Client: The target is a DUF2384 domain-containing protein from Alphaproteobacteria: MQRADLVAAGGTYDLSEVRELFGAISRQAIDKKARDGSLLAVPGPGNSRRYPTLQFSDDGSLVQGLRQVRAALPTTDPWAVLNFLVNPDPRLGGRAPIALLHGGEVAIVVEAAKRMGEQGA
The starting nanobody is: QVQLVESGGGLVRPGGSLRLSCAASGSISSMIIVGWYRQAPGKQRELVARITRKDNAKYADSVKGRFTISRDNAKNAVYLQMNSLKPEDTAVYYCNALGSRDSAERYWGQGTQVTVSS

Predicted structure:
């Protein structure tokens, strides 16, 4: 799955939209979430930051466990993180990691993320 | 595509009330947030109120306690009840919706004028 296809298919929010989802918190608070890995940001047009929509639940809340998953992955590249989250994984019974995170199944997704580096080696 | 059409604007005296309605052509229940923005002449558009799919409402400080946002998924509509109106509330009011994870598009209505004047 190519980078452009991932963004176009899943969509992204801009900063103002993410601030609305969180209830109008500061830009600094959003930046902190992005730095600590709990919120995934990708590059957008004109050096903007875009926030993939898949990390938000239907009620607008941010998915739990993303920081732990990102710490377990062999890469910090946000596009590689996004690609891991959206693709069905045989270690997860053909389920996408992001769907399991929304279901609260953080530990098994973290384990799959760790094993991604082992098989790539 | 979702189209949003506002109605209910008009001229009202200070202290009066108006109810804005926003009719949607597509399913509003699939929107992660729906809300109202306003723009007064010479000012930037500002958030007035928004409501999430779980009915969590947030309001601008300037309207808290006077305005109430609601939605009716069965009627595919969003409402803004505006009480105790002040001249400072004079603006064009825009309905807005933000799509959920799989259809993250932002939709705007054409706007409806609210004028609070004696």
């Amino acid at each position: 799955m190519q980078r452009a296809d991932l963004v176009a298919a899943g969509g992204t929010y801009d900063l103002s939209e993410v601030r609305e989802l969180f209830g109008a918190i500061s830009r600094q608070a959003i930046d902190k979430k992005a730095r600590d890995g709990s919120l995934l940001a990708v590059p957008g047009p004109g050096n903007s930051r875009r926030y993939p929509t898949l990390q938000f639940s239907d009620d607008g809340s941010l998915v739990q466990g993303l920081r732990q998953v990102r710490a377990a992955l062999p890469t910090t590249d946000p596009w590689a993180v996004l690609n891991f989250l959206v693709n069905p994984d045989p270690r997860l019974g053909g389920r996408a990691p992001i769907a399991l995170l929304h279901g609260g199944e953080v530990a098994i997704v973290v384990e799959a993320a760790k094993r991604m580096g082992e098989q790539g080696a | 595509q979702v189209q949003l059409v506002e109605s209910g604007g008009g001229l009202v005296r200070p202290g009066g009330s108006l109810r804005l309605s926003c009719a949607a052509s597509g399913s509003i229940s699939s929107m992660i947030i729906v809300g109202w923005y306003r723009q007064a002449p010479g000012k930037q558009r500002e958030l007035v109120a928004r409501i999430t799919r779980k009915d969590n409402a947030k309001y601008a400080d300037s309207v808290k306690g006077r305005f109430t946002i609601s939605r009716d998924n069965a009627k595919n509509a969003v409402y803004l009840q505006m009480n105790s109106l002040k001249p400072e509330d004079t603006a064009v009011y825009y309905c807005n919706a933000l799509g959920s994870r799989d259809s993250a598009e932002r939709y705007w209505g054409q706007g409806t004028q609210v004028t609070v004047s004696s």
Where do they meet?

Consultant: Numbering each chain sequentially, the binder's CDR1 lies against the target's helical E20 and L21, CDR2 against its loop residues D58 and D59, and CDR3 along its Y13, E17, T53 and L54. Both the structures and the effects on binding come from computation, not measurement. Each candidate is compared with the parent, the best design so far.

Client: Is L98→Q expected to keep, gain or lose binding?

Consultant: It is likely to lose binding. In CDR3, L98 rests against the target's Y13 and E17, while the glutamine candidate cannot be placed reliably. A polar amide probably covers the tyrosine ring less well.

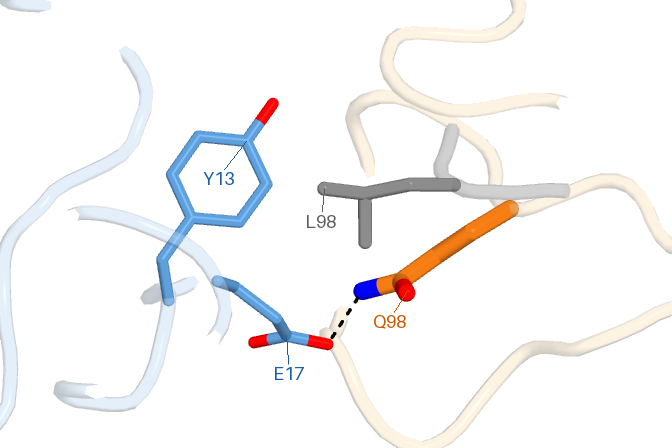
L98→Q beside target Y13 and E17, with the old side chain gray, the new one orange and target residues blue. These views use one predicted model apiece and draw its polar contacts as dashes; some don't hold up in repeat predictions, and the text doesn't count them.

Client: How does L98→W compare with the parent?

Consultant: It is predicted to bind more weakly, and its position is also uncertain. Tryptophan is hydrophobic but much bulkier, so the spot by target Y13 may select for shape too.

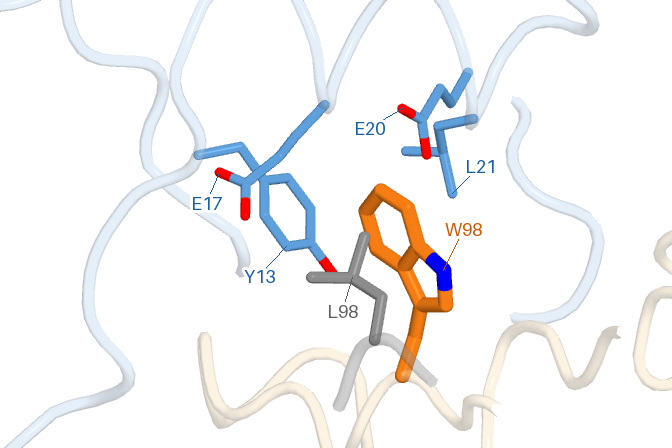
L98→W with target Y13, E17, E20 and L21.

Client: Is I32→L expected to increase affinity?

Consultant: No, a decrease is expected. I32 in CDR1 touches the target's L21 and G60; leucine yields no dependable arrangement. The two are isomers, suggesting that where the side chain branches matters.

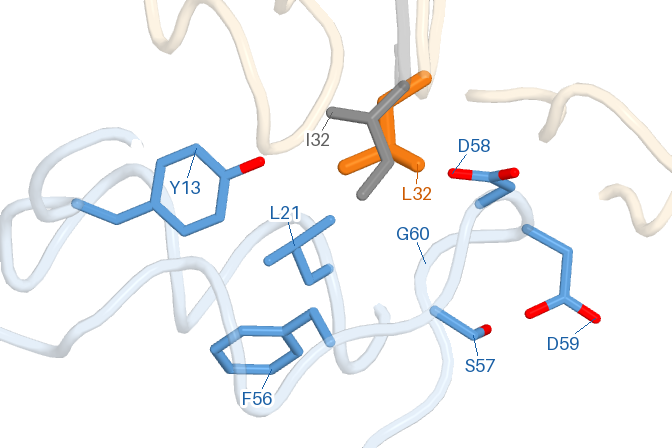
I32→L near target L21 and G60.

Client: What is the forecast for I32→V/R53→G?

Consultant: A likely gain, making this the parent. Valine keeps target L21 and G60 and adds D58. In CDR2, glycine gives up arginine's salt bridge to D58 and only grazes D59, while binder S100 gains a hydrogen bond to D58. Smaller residues may let that target loop settle closer, but neither substitution can be credited alone.

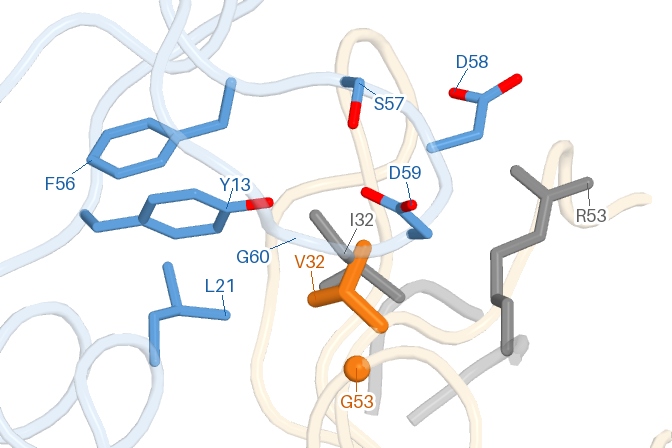
I32→V/R53→G with target L21, D58, D59 and G60.

Client: How does L98→T/S100→Y compare?

Consultant: Predicted binding is far weaker, with no trustworthy pose. The pair replaces both the leucine on target Y13 and the serine bonded to target D58, so either CDR3 change could be responsible.

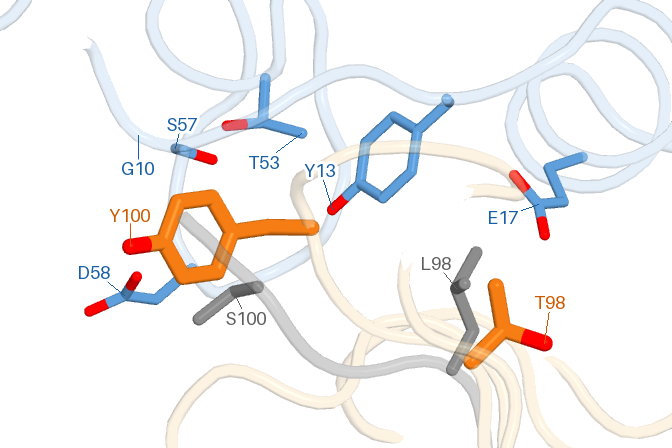
L98→T/S100→Y laid onto the parent's pose, with target Y13, E17 and D58.

Client: Should D102→F raise affinity?

Consultant: Yes, a large increase is expected, and it is carried forward. This CDR3 aspartate hardly reaches target G10, whereas phenylalanine lies against it and the two backbones hydrogen-bond. Binder R101 trades its D58 salt bridge for a bond to the target's A9 backbone and packing on G10 and T53. The ring plausibly suits a surface left open by such small residues.

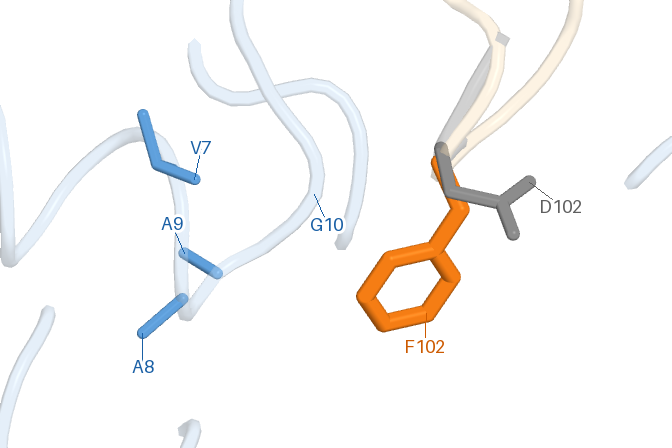
D102→F with target V7, A8, A9 and G10.

Client: Would I33→K keep, gain or lose binding?

Consultant: A heavy loss is likely. I33 in CDR1 sits on the target's E20 and L21, and the lysine candidate has no clear placement. Although lysine could pair with glutamate, hydrophobic cover for L21 seems to matter more.

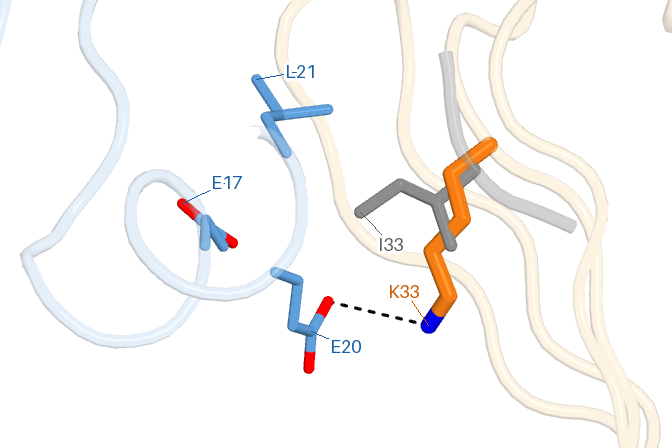
I33→K with target E17, E20 and L21.

Client: Describe F102→T against the parent.

Consultant: It is modelled to bind far more weakly. Threonine makes no lasting contact where phenylalanine held target G10, and binder R101 lets go of A9 and G10. The large ring apparently supports its neighbor too.

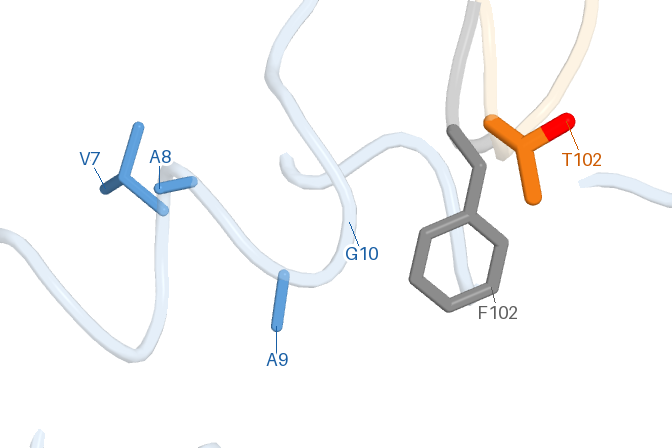
F102→T with target V7, A8, A9 and G10.

Client: Is an increase expected from V34→M?

Consultant: Yes, affinity is predicted to rise, and this becomes the parent. Neither residue at this CDR1 position steadily touches the target, so the effect is presumably indirect. Binder S30 now meets target D58, and binder G53 forms a backbone hydrogen bond with D59, although R50 loses its salt bridge to target E20.

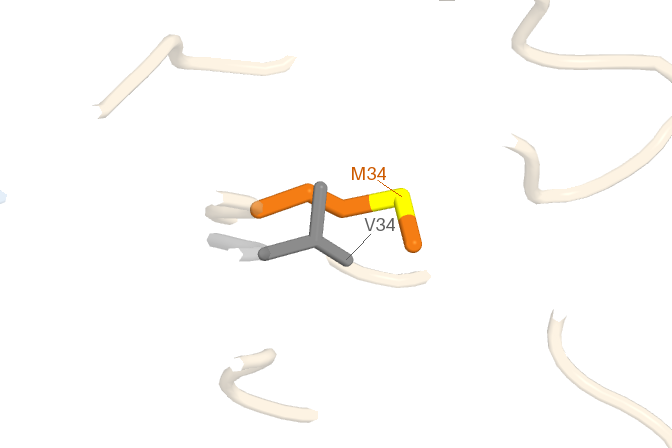
V34→M, with no target residue close enough to be drawn.

Client: What is the outlook for S30→K/V32→H?

Consultant: It is likely to lose much binding. In the parent, both CDR1 residues touch target D58, and valine also meets L21 and G60. The candidate's pose is doubtful; larger side chains may crowd this area, though their effects cannot be separated.

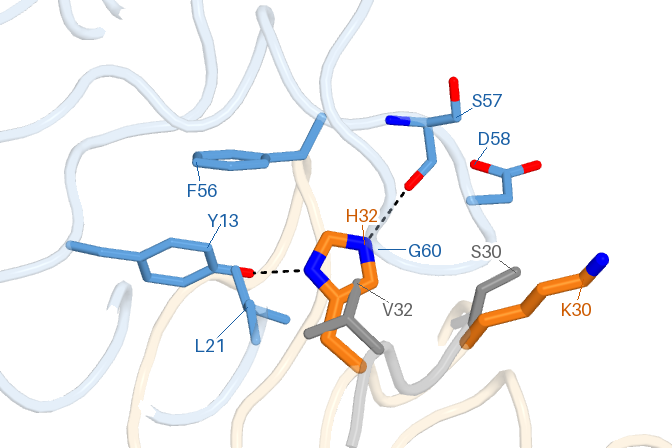
S30→K/V32→H with target L21, D58 and G60.

Client: How does F102→D fare?

Consultant: Its computed binding is far weaker. Phenylalanine covers target A9 and G10, while aspartate only brushes G10 and loses the backbone bond. Binder R101 again releases both residues. The R50 salt bridge to target E20 returns, evidently without compensating.

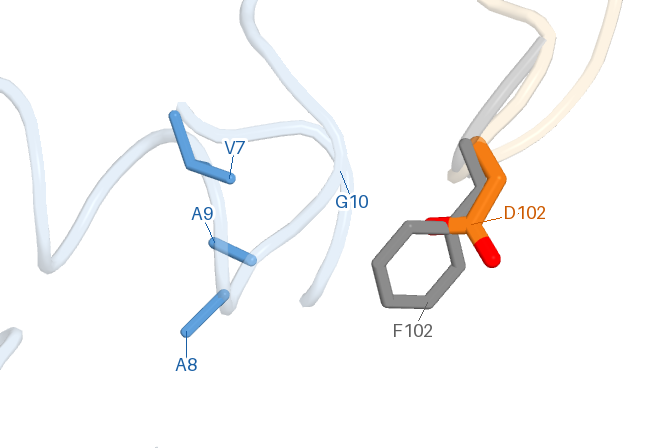
F102→D with target V7, A8, A9 and G10.

Client: Would G53→E increase affinity?

Consultant: No, a steep decrease is expected, and the pose is unreliable. The binder's glycine bonds backbone to backbone with target D59. Glutamate brings bulk and negative charge beside D58 and D59, which probably repel it.

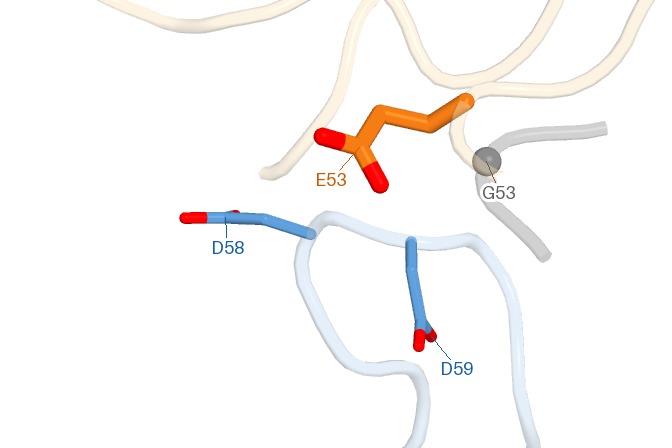
G53→E with target D58 and D59.

Client: Does G53→A/K54→R keep, gain or lose binding?

Consultant: A large loss is likely. Alanine touches target D59 but lacks glycine's backbone bond. Arginine exchanges lysine's D59 salt bridge for hydrogen bonds to the target's L21 and D59 backbones. Beyond these CDR2 changes, binder R101 and F102 both lose target A9. Which substitution is responsible remains open.

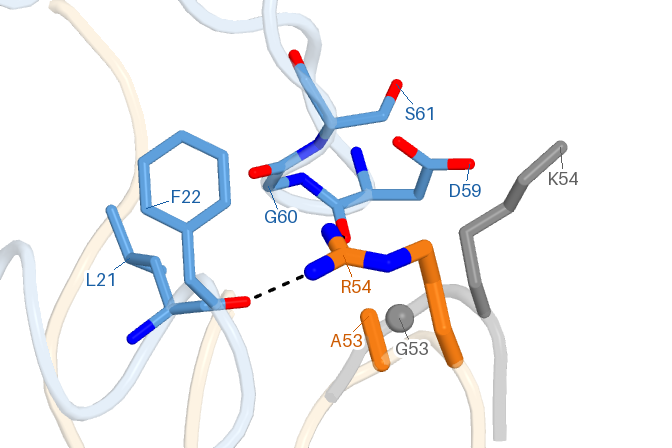
G53→A/K54→R with target L21, D59 and S61.

Client: How does G99→Q/R101→S compare?

Consultant: It is predicted to bind far more weakly, in no well-defined position. In CDR3, G99 bonds through its backbone to target Y13, and R101 spans the target's A9, G10, T53 and L54. Serine cannot reach so far, but glutamine may also contribute.

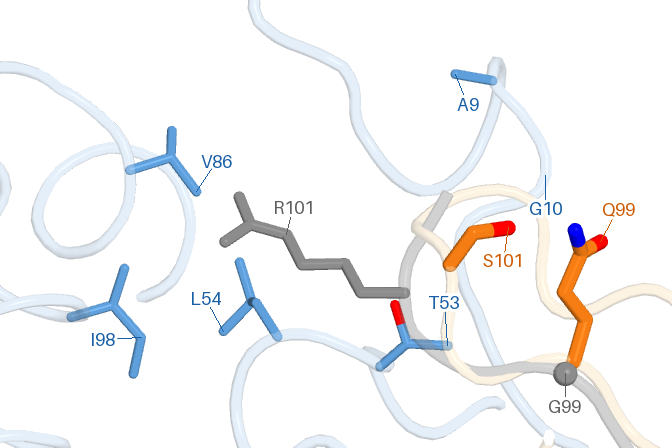
G99→Q/R101→S with target A9, G10, T53 and L54.

Client: Should A104→Y raise affinity?

Consultant: No, a large drop is expected. This CDR3 alanine sits on target Y13, whereas tyrosine contacts the target's G10, G11 and T53 instead. Binder F102 loses its backbone bond to G10, suggesting that the added ring disturbs it.

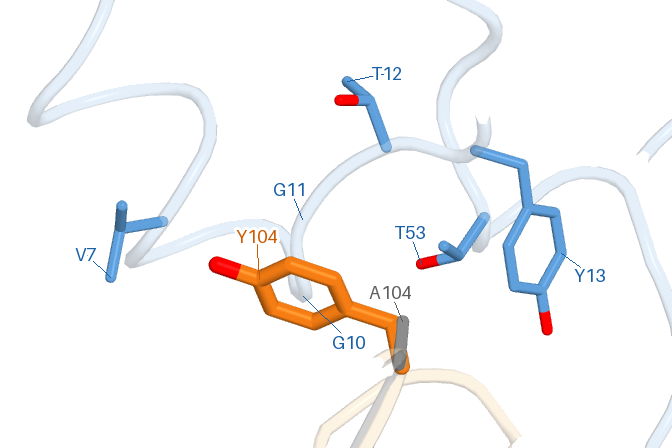
A104→Y with target G10, G11, Y13 and T53.

Client: What is the forecast for V32→P?

Consultant: Much binding is likely to go. Proline retains target L21 but not D58 or G60; binder S30 also leaves D58, and R101 leaves A9 and G10. Proline's rigid backbone may reshape CDR1.

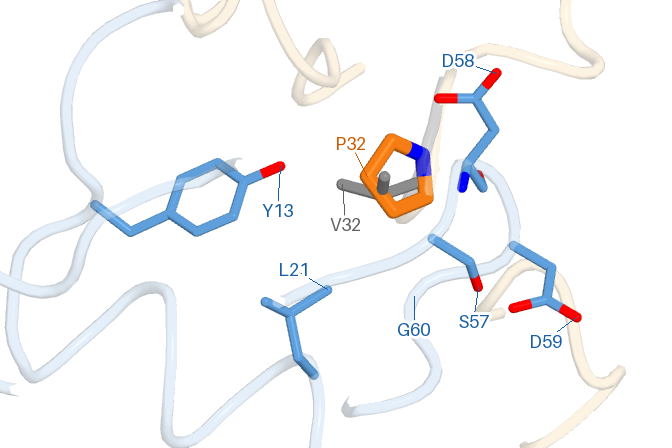
V32→P with target L21, D58 and G60.

Client: How does V32→S compare?

Consultant: Predicted binding is far weaker. Serine hydrogen-bonds to target Y13 but gives up valine's packing on L21, D58 and G60. A small polar group seems a poor replacement for a branched hydrophobic one.

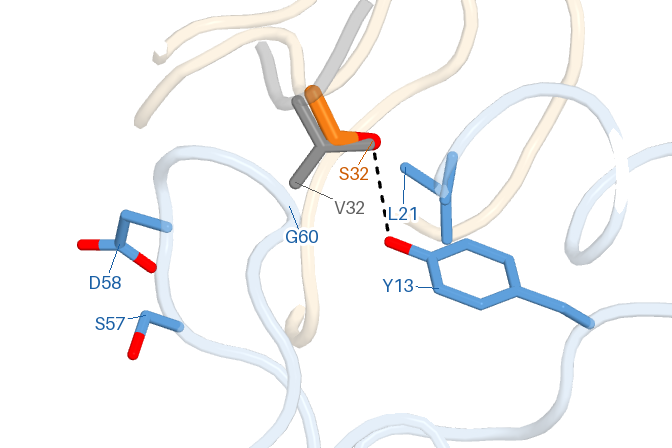
V32→S with target Y13, L21, D58 and G60.

Client: Is G99→E expected to increase affinity?

Consultant: No, a large decrease is expected, although the backbone bond to target Y13 survives. Binder R101 abandons the target's A9, G10 and T53 for a salt bridge with D58. Local contacts do not explain this; CDR3 may need glycine's flexibility.

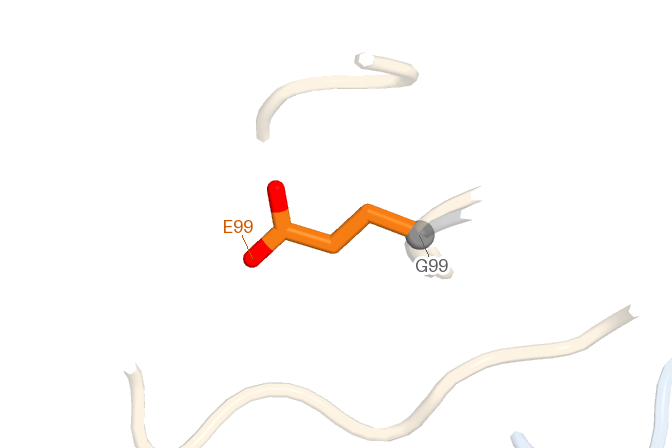
G99→E, with no target residue close enough to be drawn.

Client: Which design is best overall?

Consultant: The one carrying I32→V/V34→M/R53→G/D102→F, which has a confidently modelled interface and is predicted to bind far better than the start: QVQLVESGGGLVRPGGSLRLSCAASGSISSMVIMGWYRQAPGKQRELVARITGKDNAKYADSVKGRFTISRDNAKNAVYLQMNSLKPEDTAVYYCNALGSRFSAERYWGQGTQVTVSS

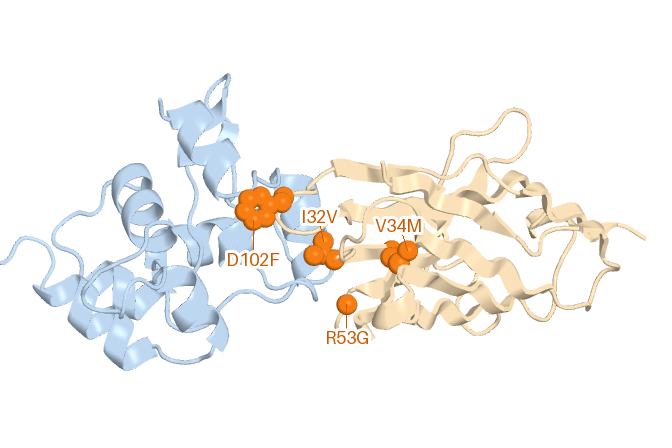
The final complex, target pale blue and binder pale orange, with side chains that differ from the start as orange spheres.

Client: What does this target want from a binder?

Consultant: The predictions favor close packing and backbone hydrogen bonds. In CDR3, they favor a large aromatic residue at 102 over the target's A9 and G10, with R101 reaching alongside it. Around target Y13, they favor leucine at 98, glycine at 99 and a small alanine at 104. In CDR1, they favor the branched hydrophobic V32 and I33 on target L21, with methionine at 34 away from the contact surface. In CDR2, the preferred design has glycine at 53 against the target's D59 backbone and K54 pairing with its charge.

They disfavor polar replacements at 32, 33, 98 and 102, proline at 32, glutamate at 53 or 99, and extra bulk at 98 or 104. A new salt bridge is no guarantee of better predicted binding, especially when binder R101 or F102 loses its hold on the target's A9 and G10.